The target is an antibiotic biosynthesis monooxygenase from Desulfovibrionaceae.

Target sequence: MIIVNATMQAATGKEKELEEILLELVKGTATEEGAVEYRLHKFADATGKYRFYEKFKDQKAFDFHCETDHFKTLFSKLGPLLAEEAVLDKLELIDSIPESK

Starting minibinder sequence: QNSFYLLYTYLIEAAIERAEKSRIKNAKRYREKFKQARDRLEELYEKNRDDVRRLEQLLREANREFFRQFRELLKEEQ

All structures and binding outcomes here are computational estimates; none has been measured.

The first variant changes the binder's phenylalanine 4 to isoleucine and tyrosine 8 to tryptophan in helix 1, and arginine 60 to tyrosine in helix 3. The starting design has no reliable placement on the target, so its contacts are unknown. Hypothetically, would these substitutions make binding worse or better?

Prediction: Worse. The variant also lacks a reliable placement, so contacts cannot explain the result.

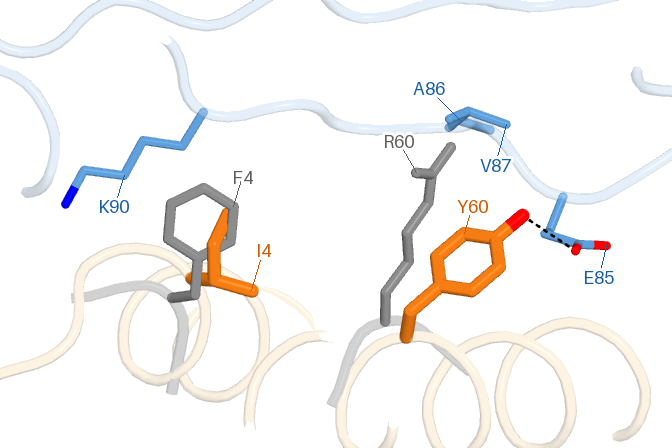
Phenylalanine 4 to isoleucine and arginine 60 to tyrosine, with the old binder overlaid on the new pose, old side chains gray, new ones orange, and target Glu85, Ala86, Val87 and Lys90 blue. Each close-up shows one of several predicted models, with close polar atoms joined by dashes; the text goes by what most predictions agree on, which may be fewer bonds.

Back on the starting design, could you check whether phenylalanine 4 to leucine, with glutamate 56 to arginine in helix 3, gives the target a stronger partner?

Prediction: No, a weaker one. Trimming one side chain and reversing another's charge leaves the placement uncertain. The starting design remains the running best.

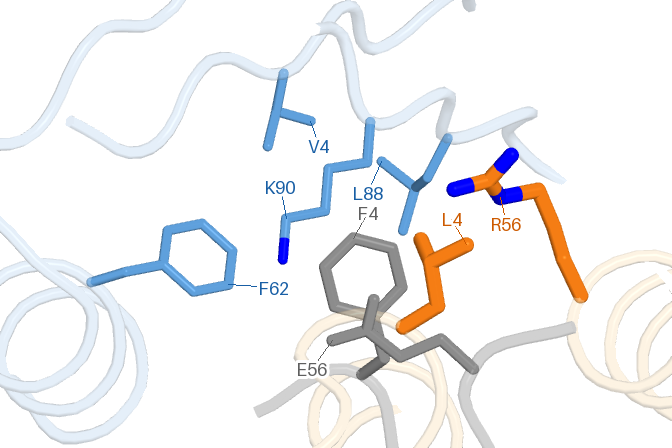
Phenylalanine 4 to leucine and glutamate 56 to arginine, near target Val4, Phe62, Leu88 and Lys90.

Can you tell me whether leucine 6 to asparagine, glutamate 17 to asparagine and arginine 18 to phenylalanine, all in helix 1, leave binding better or worse than the running best?

Prediction: Worse. Again there is no dependable interface from which to infer a reason.

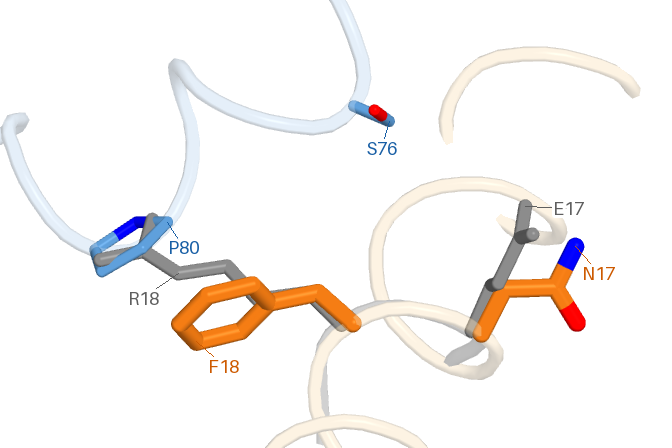
Arginine 18 to phenylalanine and glutamate 17 to asparagine, with the old binder overlaid on the new pose, near target Ser76 and Pro80.

Take serine 3 to proline and tyrosine 10 to isoleucine in helix 1, with leucine 73 to phenylalanine in helix 3. Would the starting design bind worse or better with these?

Prediction: Far better, and this becomes the running best. A defined interface appears, with binder Pro3 against target Phe62 and binder Ile10 against target Phe71, Phe75 and Ser76. Binder Phe73 makes no lasting contact. Compact isoleucine plausibly suits this aromatic patch, and proline often fits the start of a helix, but no substitution is isolated.

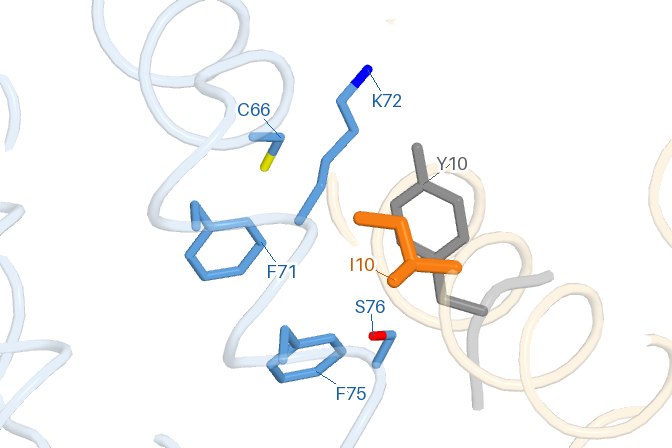
Tyrosine 10 to isoleucine, beside target Cys66, Phe71, Lys72, Phe75 and Ser76.

At the binder's tip, Gln1 hydrogen-bonds through its backbone to target Gln59 and Asp63. Binder Leu6 touches target Asp63 and Cys66, and binder Leu7 meets target Phe71, Phe75 and Leu88. Do glutamine 1 to arginine, leucine 6 to valine and leucine 7 to methionine give the target a stronger partner?

Prediction: Yes, a stronger partner, and all three carry forward. Arg1 only grazes the old partners and Val6 keeps target Cys66, while Met7 adds target Phe62 to leucine's contacts. Flexible methionine may fill this hydrophobic site more fully, though its share is uncertain.

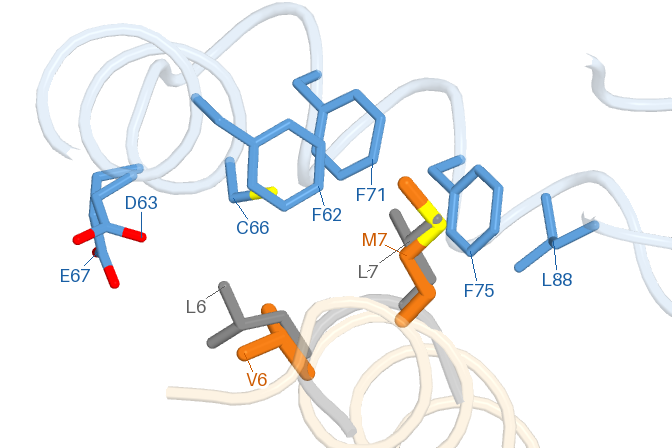
Leucine 7 to methionine and leucine 6 to valine, among target Phe62, Cys66, Phe71, Phe75 and Leu88.

Binder Met7 now lies among those hydrophobic residues, and binder Glu56 forms a salt bridge with target Lys90. Tell me, do methionine 7 to tryptophan and glutamate 56 to glutamine leave binding better or worse?

Prediction: Worse. Trp7 reaches target Ala6 and Glu54 but leaves target Phe62, and binder Ile10 loses target Ser76. Neutral Gln56 cannot keep the salt bridge. Either the bulk or the lost charge could be responsible.

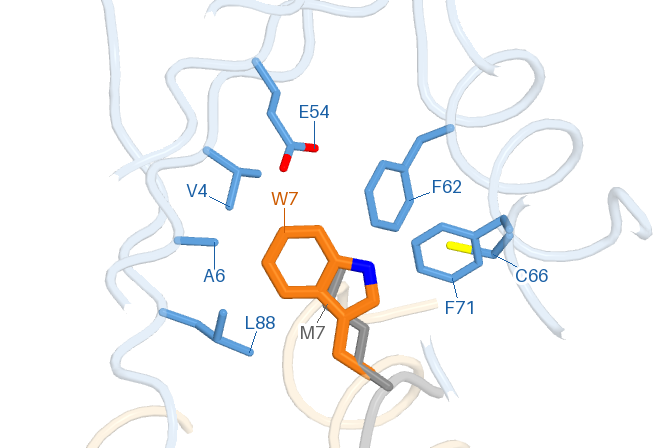
Methionine 7 to tryptophan, among target Ala6, Glu54, Phe62, Phe71 and Leu88.

Binder Ile10 rests on target Phe71, Phe75 and Ser76, and binder Leu74, in helix 3, on target Pro80. Hypothetically, would isoleucine 10 to phenylalanine and leucine 74 to methionine make binding worse or better?

Prediction: Far worse. Met74 keeps its partner, while Phe10 trades target Phe71 and Ser76 for Cys66 and Lys72. The ring may not fit where isoleucine sits.

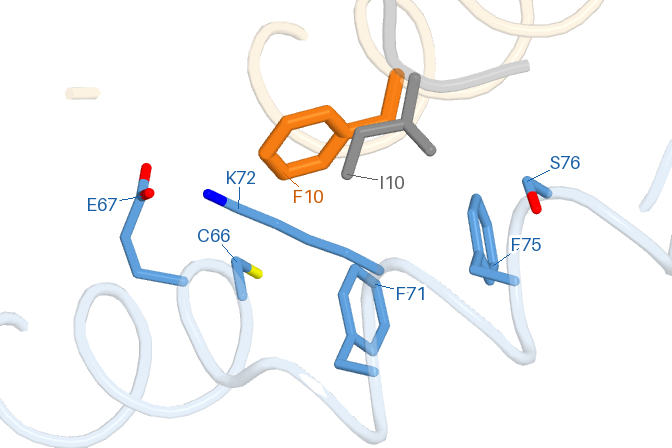
Isoleucine 10 to phenylalanine, near target Cys66, Phe71, Lys72, Phe75 and Ser76.

Beside Ile10, binder Leu11 also touches target Phe75. Binder Arg60 hydrogen-bonds to the target's Leu88 backbone and pairs with its Asp89. Could you check whether isoleucine 10 to tyrosine, leucine 11 to glutamine and arginine 60 to alanine make a stronger partner?

Prediction: No, a much weaker one. Gln11 stays on target Phe75, but Tyr10 meets only target Lys72 and Ala60 falls out of contact. Lost hydrophobic packing and lost polar bonds may both contribute.

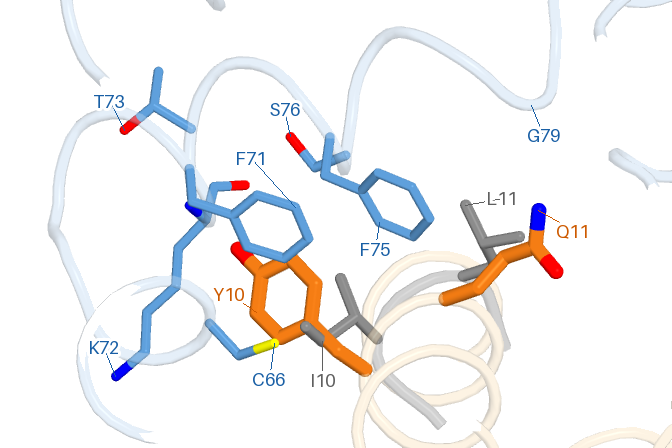
Isoleucine 10 to tyrosine and leucine 11 to glutamine, near target Phe71, Lys72, Phe75 and Ser76.

Binder Pro3 sits against target Phe62, binder Ile10 occupies its aromatic patch, and binder Arg18 brushes target Pro80. Can you tell me whether proline 3 to serine, isoleucine 10 to tryptophan and arginine 18 to glutamine leave binding better or worse?

Prediction: Far worse, although Ser3 adds hydrogen bonds to target Gln59 and Asp63. Gln18 remains marginal, and Trp10 touches only target Lys72. Each aromatic replacement for Ile10 loses target Phe71 and Ser76, suggesting a size limit, though none is tested alone.

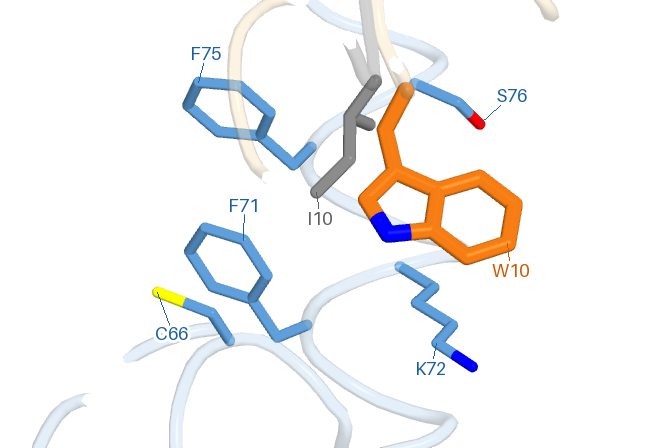
Isoleucine 10 to tryptophan, beside target Phe71, Lys72, Phe75 and Ser76.

Binder Met7 contacts target Phe62, Phe71, Phe75 and Leu88, while farther along helix 1, Arg18 hardly reaches the target and Lys21 has no stable partner. Would methionine 7 to isoleucine, arginine 18 to alanine and lysine 21 to alanine make binding worse or better?

Prediction: Far worse, and the binder can no longer be placed reliably. Short, branched isoleucine may fit poorly at position 7, but the alanines cannot be cleared of blame.

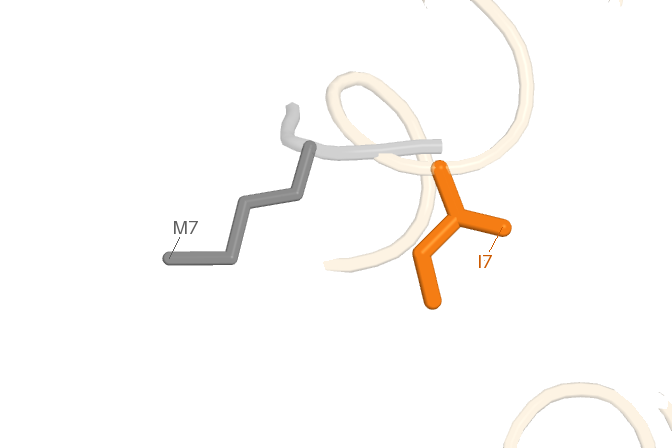
Methionine 7 to isoleucine, with the old binder overlaid on the new pose and no target residue near enough to draw.

Binder Phe4 lies against target Leu88 and Lys90. In binder helix 3, Glu56 and Arg64 form salt bridges with target Lys90 and Glu85, respectively. Do phenylalanine 4 to leucine, glutamate 56 to arginine and arginine 64 to aspartate give the target a stronger partner?

Prediction: No, a far weaker one, with no trustworthy pose. Both charge reversals would bring like charges together in the old arrangement, so repulsion is a reasonable guess.

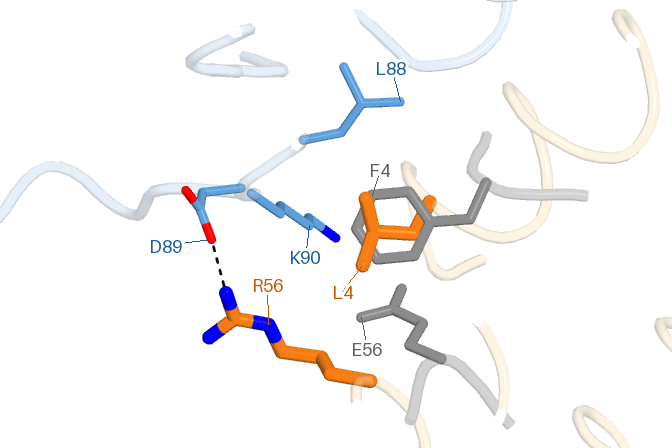
Phenylalanine 4 to leucine and glutamate 56 to arginine, near target Leu88, Asp89 and Lys90.

Along binder helix 3, Arg64 pairs with target Glu85, Phe70 covers target Gly79 and Pro80, and Arg71 hydrogen-bonds to the target's Leu82 backbone. Tell me, do arginine 64 to proline, phenylalanine 70 to tyrosine and arginine 71 to phenylalanine leave binding better or worse?

Prediction: Far worse, with the placement again unresolved. A mid-helix proline may distort this stretch, and neither arginine's replacement can make its polar bonds.

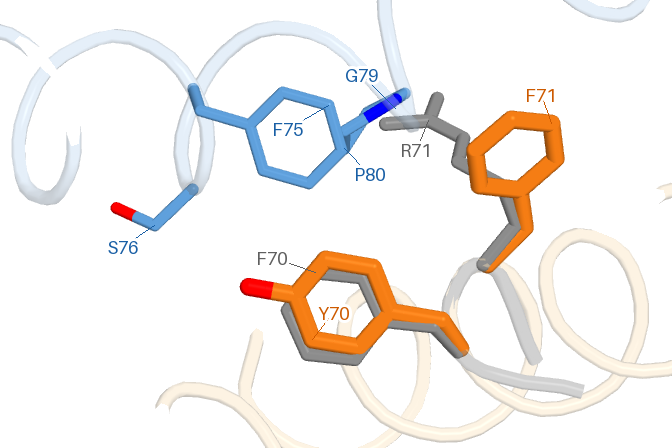
Arginine 71 to phenylalanine and phenylalanine 70 to tyrosine, with the old binder overlaid on the new pose, near target Phe75, Ser76, Gly79 and Pro80.

Binder Asn63 just grazes target Glu85, and binder Leu74 rests on target Pro80. Hypothetically, would asparagine 63 to lysine and leucine 74 to tyrosine make binding worse or better?

Prediction: Far worse. Lys63 settles against target Glu85 and bonds to the target's Ala86 backbone, and Tyr74 keeps its partner. However, binder Arg60 loses its backbone bond to target Leu88, and binder Phe67 leaves target Gly79. Perhaps the larger side chains shift helix 3.

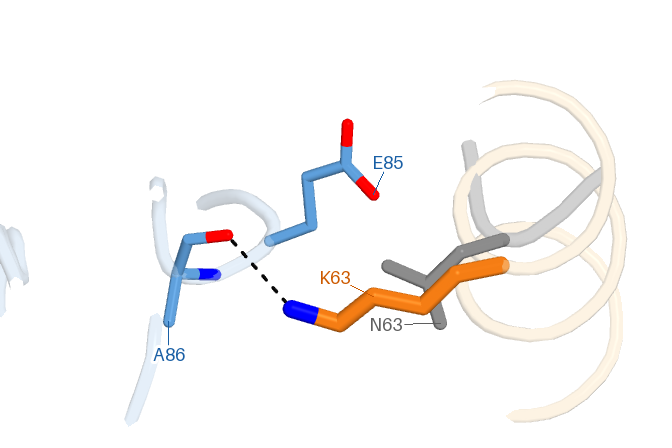
Asparagine 63 to lysine, beside target Glu85 and Ala86.

Binder Leu11 touches target Phe75, binder Arg60 holds target Leu88 and Asp89, and binder Phe67 spans target Gly79, Leu82, Glu84 and Glu85. Could you check whether leucine 11 to tyrosine, arginine 60 to methionine and phenylalanine 67 to tyrosine make a stronger partner?

Prediction: No, a weaker one. Tyr11 keeps its contact, and Tyr67 hydrogen-bonds to the target backbone at Gly79 and Leu82. But binder Arg71 loses its own bond to that leucine, and Met60 lacks arginine's polar contacts. The losses seem to outweigh the gains.

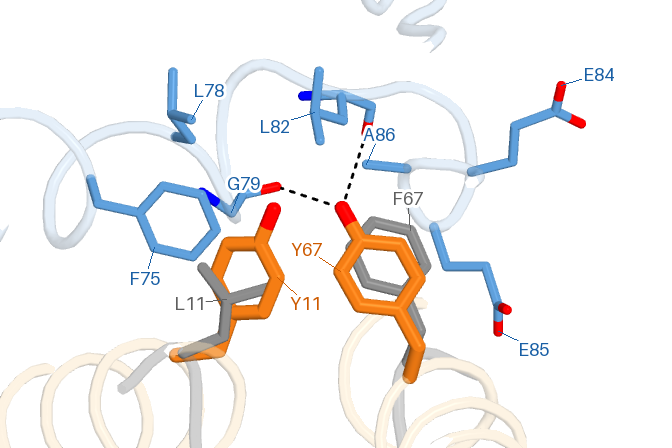
Phenylalanine 67 to tyrosine and leucine 11 to tyrosine, near target Phe75, Gly79, Leu82, Glu84 and Glu85.

Binder Tyr8 leans on target Leu88, while binder Arg31, in helix 2, makes no consistent target contact. Can you tell me whether tyrosine 8 to alanine and arginine 31 to alanine leave binding better or worse?

Prediction: Better, and both join the running best. Neither alanine holds a target contact. Binder Ile10 adds target Lys72, and binder Arg71 now bonds to the target's Ala83 backbone, though binder Met7 loses target Phe62 and binder Arg1 nears the like-charged target Lys72. These mixed changes do not clearly explain the result; alanine may steady the helices or relieve crowding.

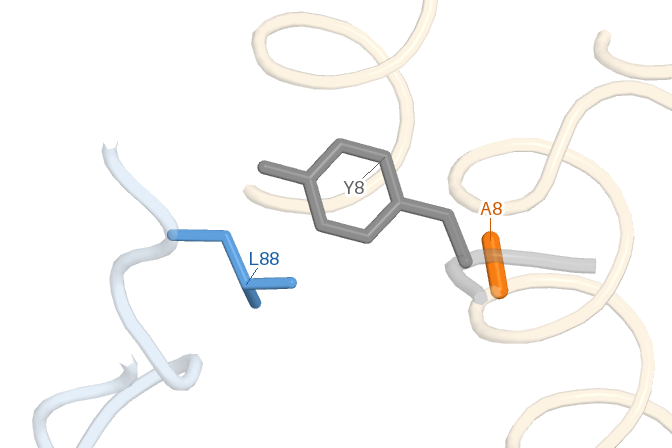
Tyrosine 8 to alanine, beside target Leu88.

Binder Glu56 and Arg64 still pair with target Lys90 and Glu85, and binder Arg71 holds the target's Ala83 backbone. Would glutamate 56 to aspartate, arginine 64 to histidine and arginine 71 to tyrosine make binding worse or better?

Prediction: Far worse. Asp56 keeps its salt bridge, but His64 offers only a hydrogen bond. Tyr71 bonds to the target backbone at Gly79 and Leu82 and presses against target Leu82 and Glu84, while binder Phe67 loses those same residues. The new ring may be displacing a useful one.

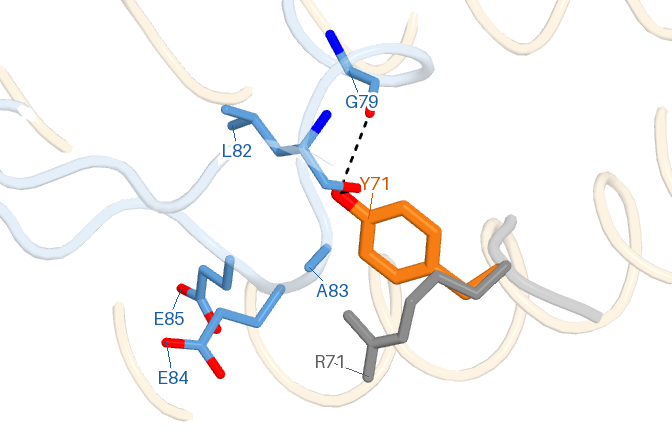
Arginine 71 to tyrosine, near target Gly79, Leu82, Ala83 and Glu84.

Binder Met7 meets target Phe71, Phe75 and Leu88, binder Arg60 bonds to that leucine's backbone, and binder Phe67 covers target Gly79, Leu82, Glu84 and Glu85. Do methionine 7 to tryptophan, arginine 60 to leucine and phenylalanine 67 to tyrosine give the target a stronger partner?

Prediction: No, a much weaker one. Tyr67 again gains its backbone hydrogen bonds, but Trp7 loses target Phe71 and Leu60 makes no sustained contact. The added bonds apparently cannot compensate.

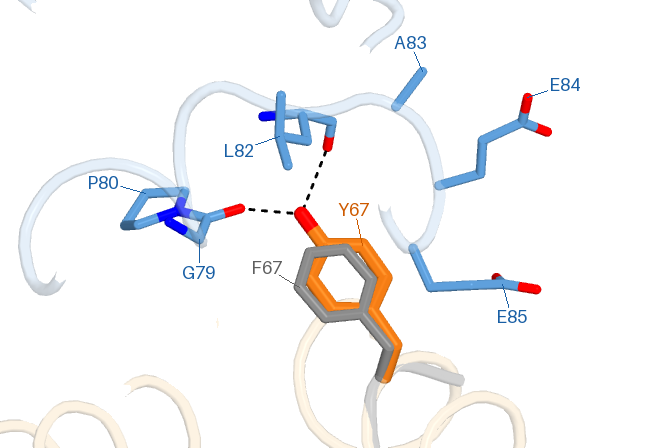
Phenylalanine 67 to tyrosine, among target Gly79, Leu82, Glu84 and Glu85.

The best design overall carries Arg1, Pro3, Val6, Met7, Ala8, Ile10, Ala31 and Phe73. It has a confidently modelled interface and is predicted to bind far better than the start.

Final sequence: RNPFYVMATILIEAAIERAEKSRIKNAKRYAEKFKQARDRLEELYEKNRDDVRRLEQLLREANREFFRQFREFLKEEQ

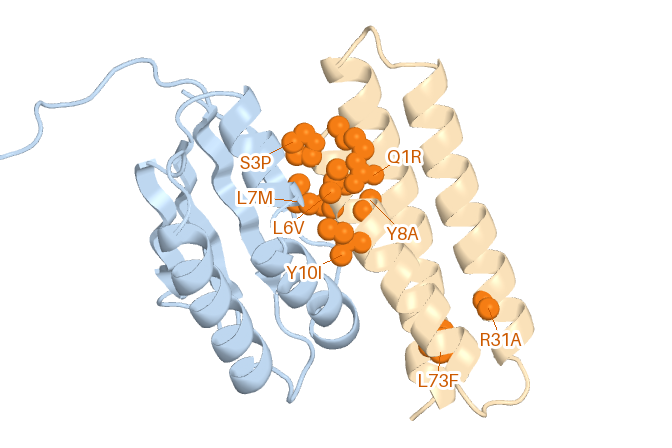
The whole final complex, with the target pale blue, the binder pale orange, and side chains that differ from the start as orange spheres.

What does this target want from a binder? On helix 1, the predictions favor moderately sized hydrophobic side chains against target Phe71 and Phe75: flexible methionine at 7 and compact isoleucine at 10. Around them, binder Pro3, Phe4, Val6 and Leu11 extend the packing across target Phe62, Cys66, Phe75 and Leu88.

On helix 3, they favor hydrophobic Phe67, Phe70 and Leu74 around target Gly79 and Pro80, an acid at 56 facing target Lys90, and arginine at 64 facing target Glu85. Arginines at binder positions 60 and 71 supply hydrogen bonds to the target backbone.

Because the substitutions come in groups, single-position lessons remain inferences. Still, the predictions favor avoiding aromatic rings at 10, tryptophan or isoleucine at 7, removal of Arg60, reversed charges at 56 and 64, and proline within helix 3. They also favor preserving established packing and polar bonds over gaining new hydrogen bonds at their expense.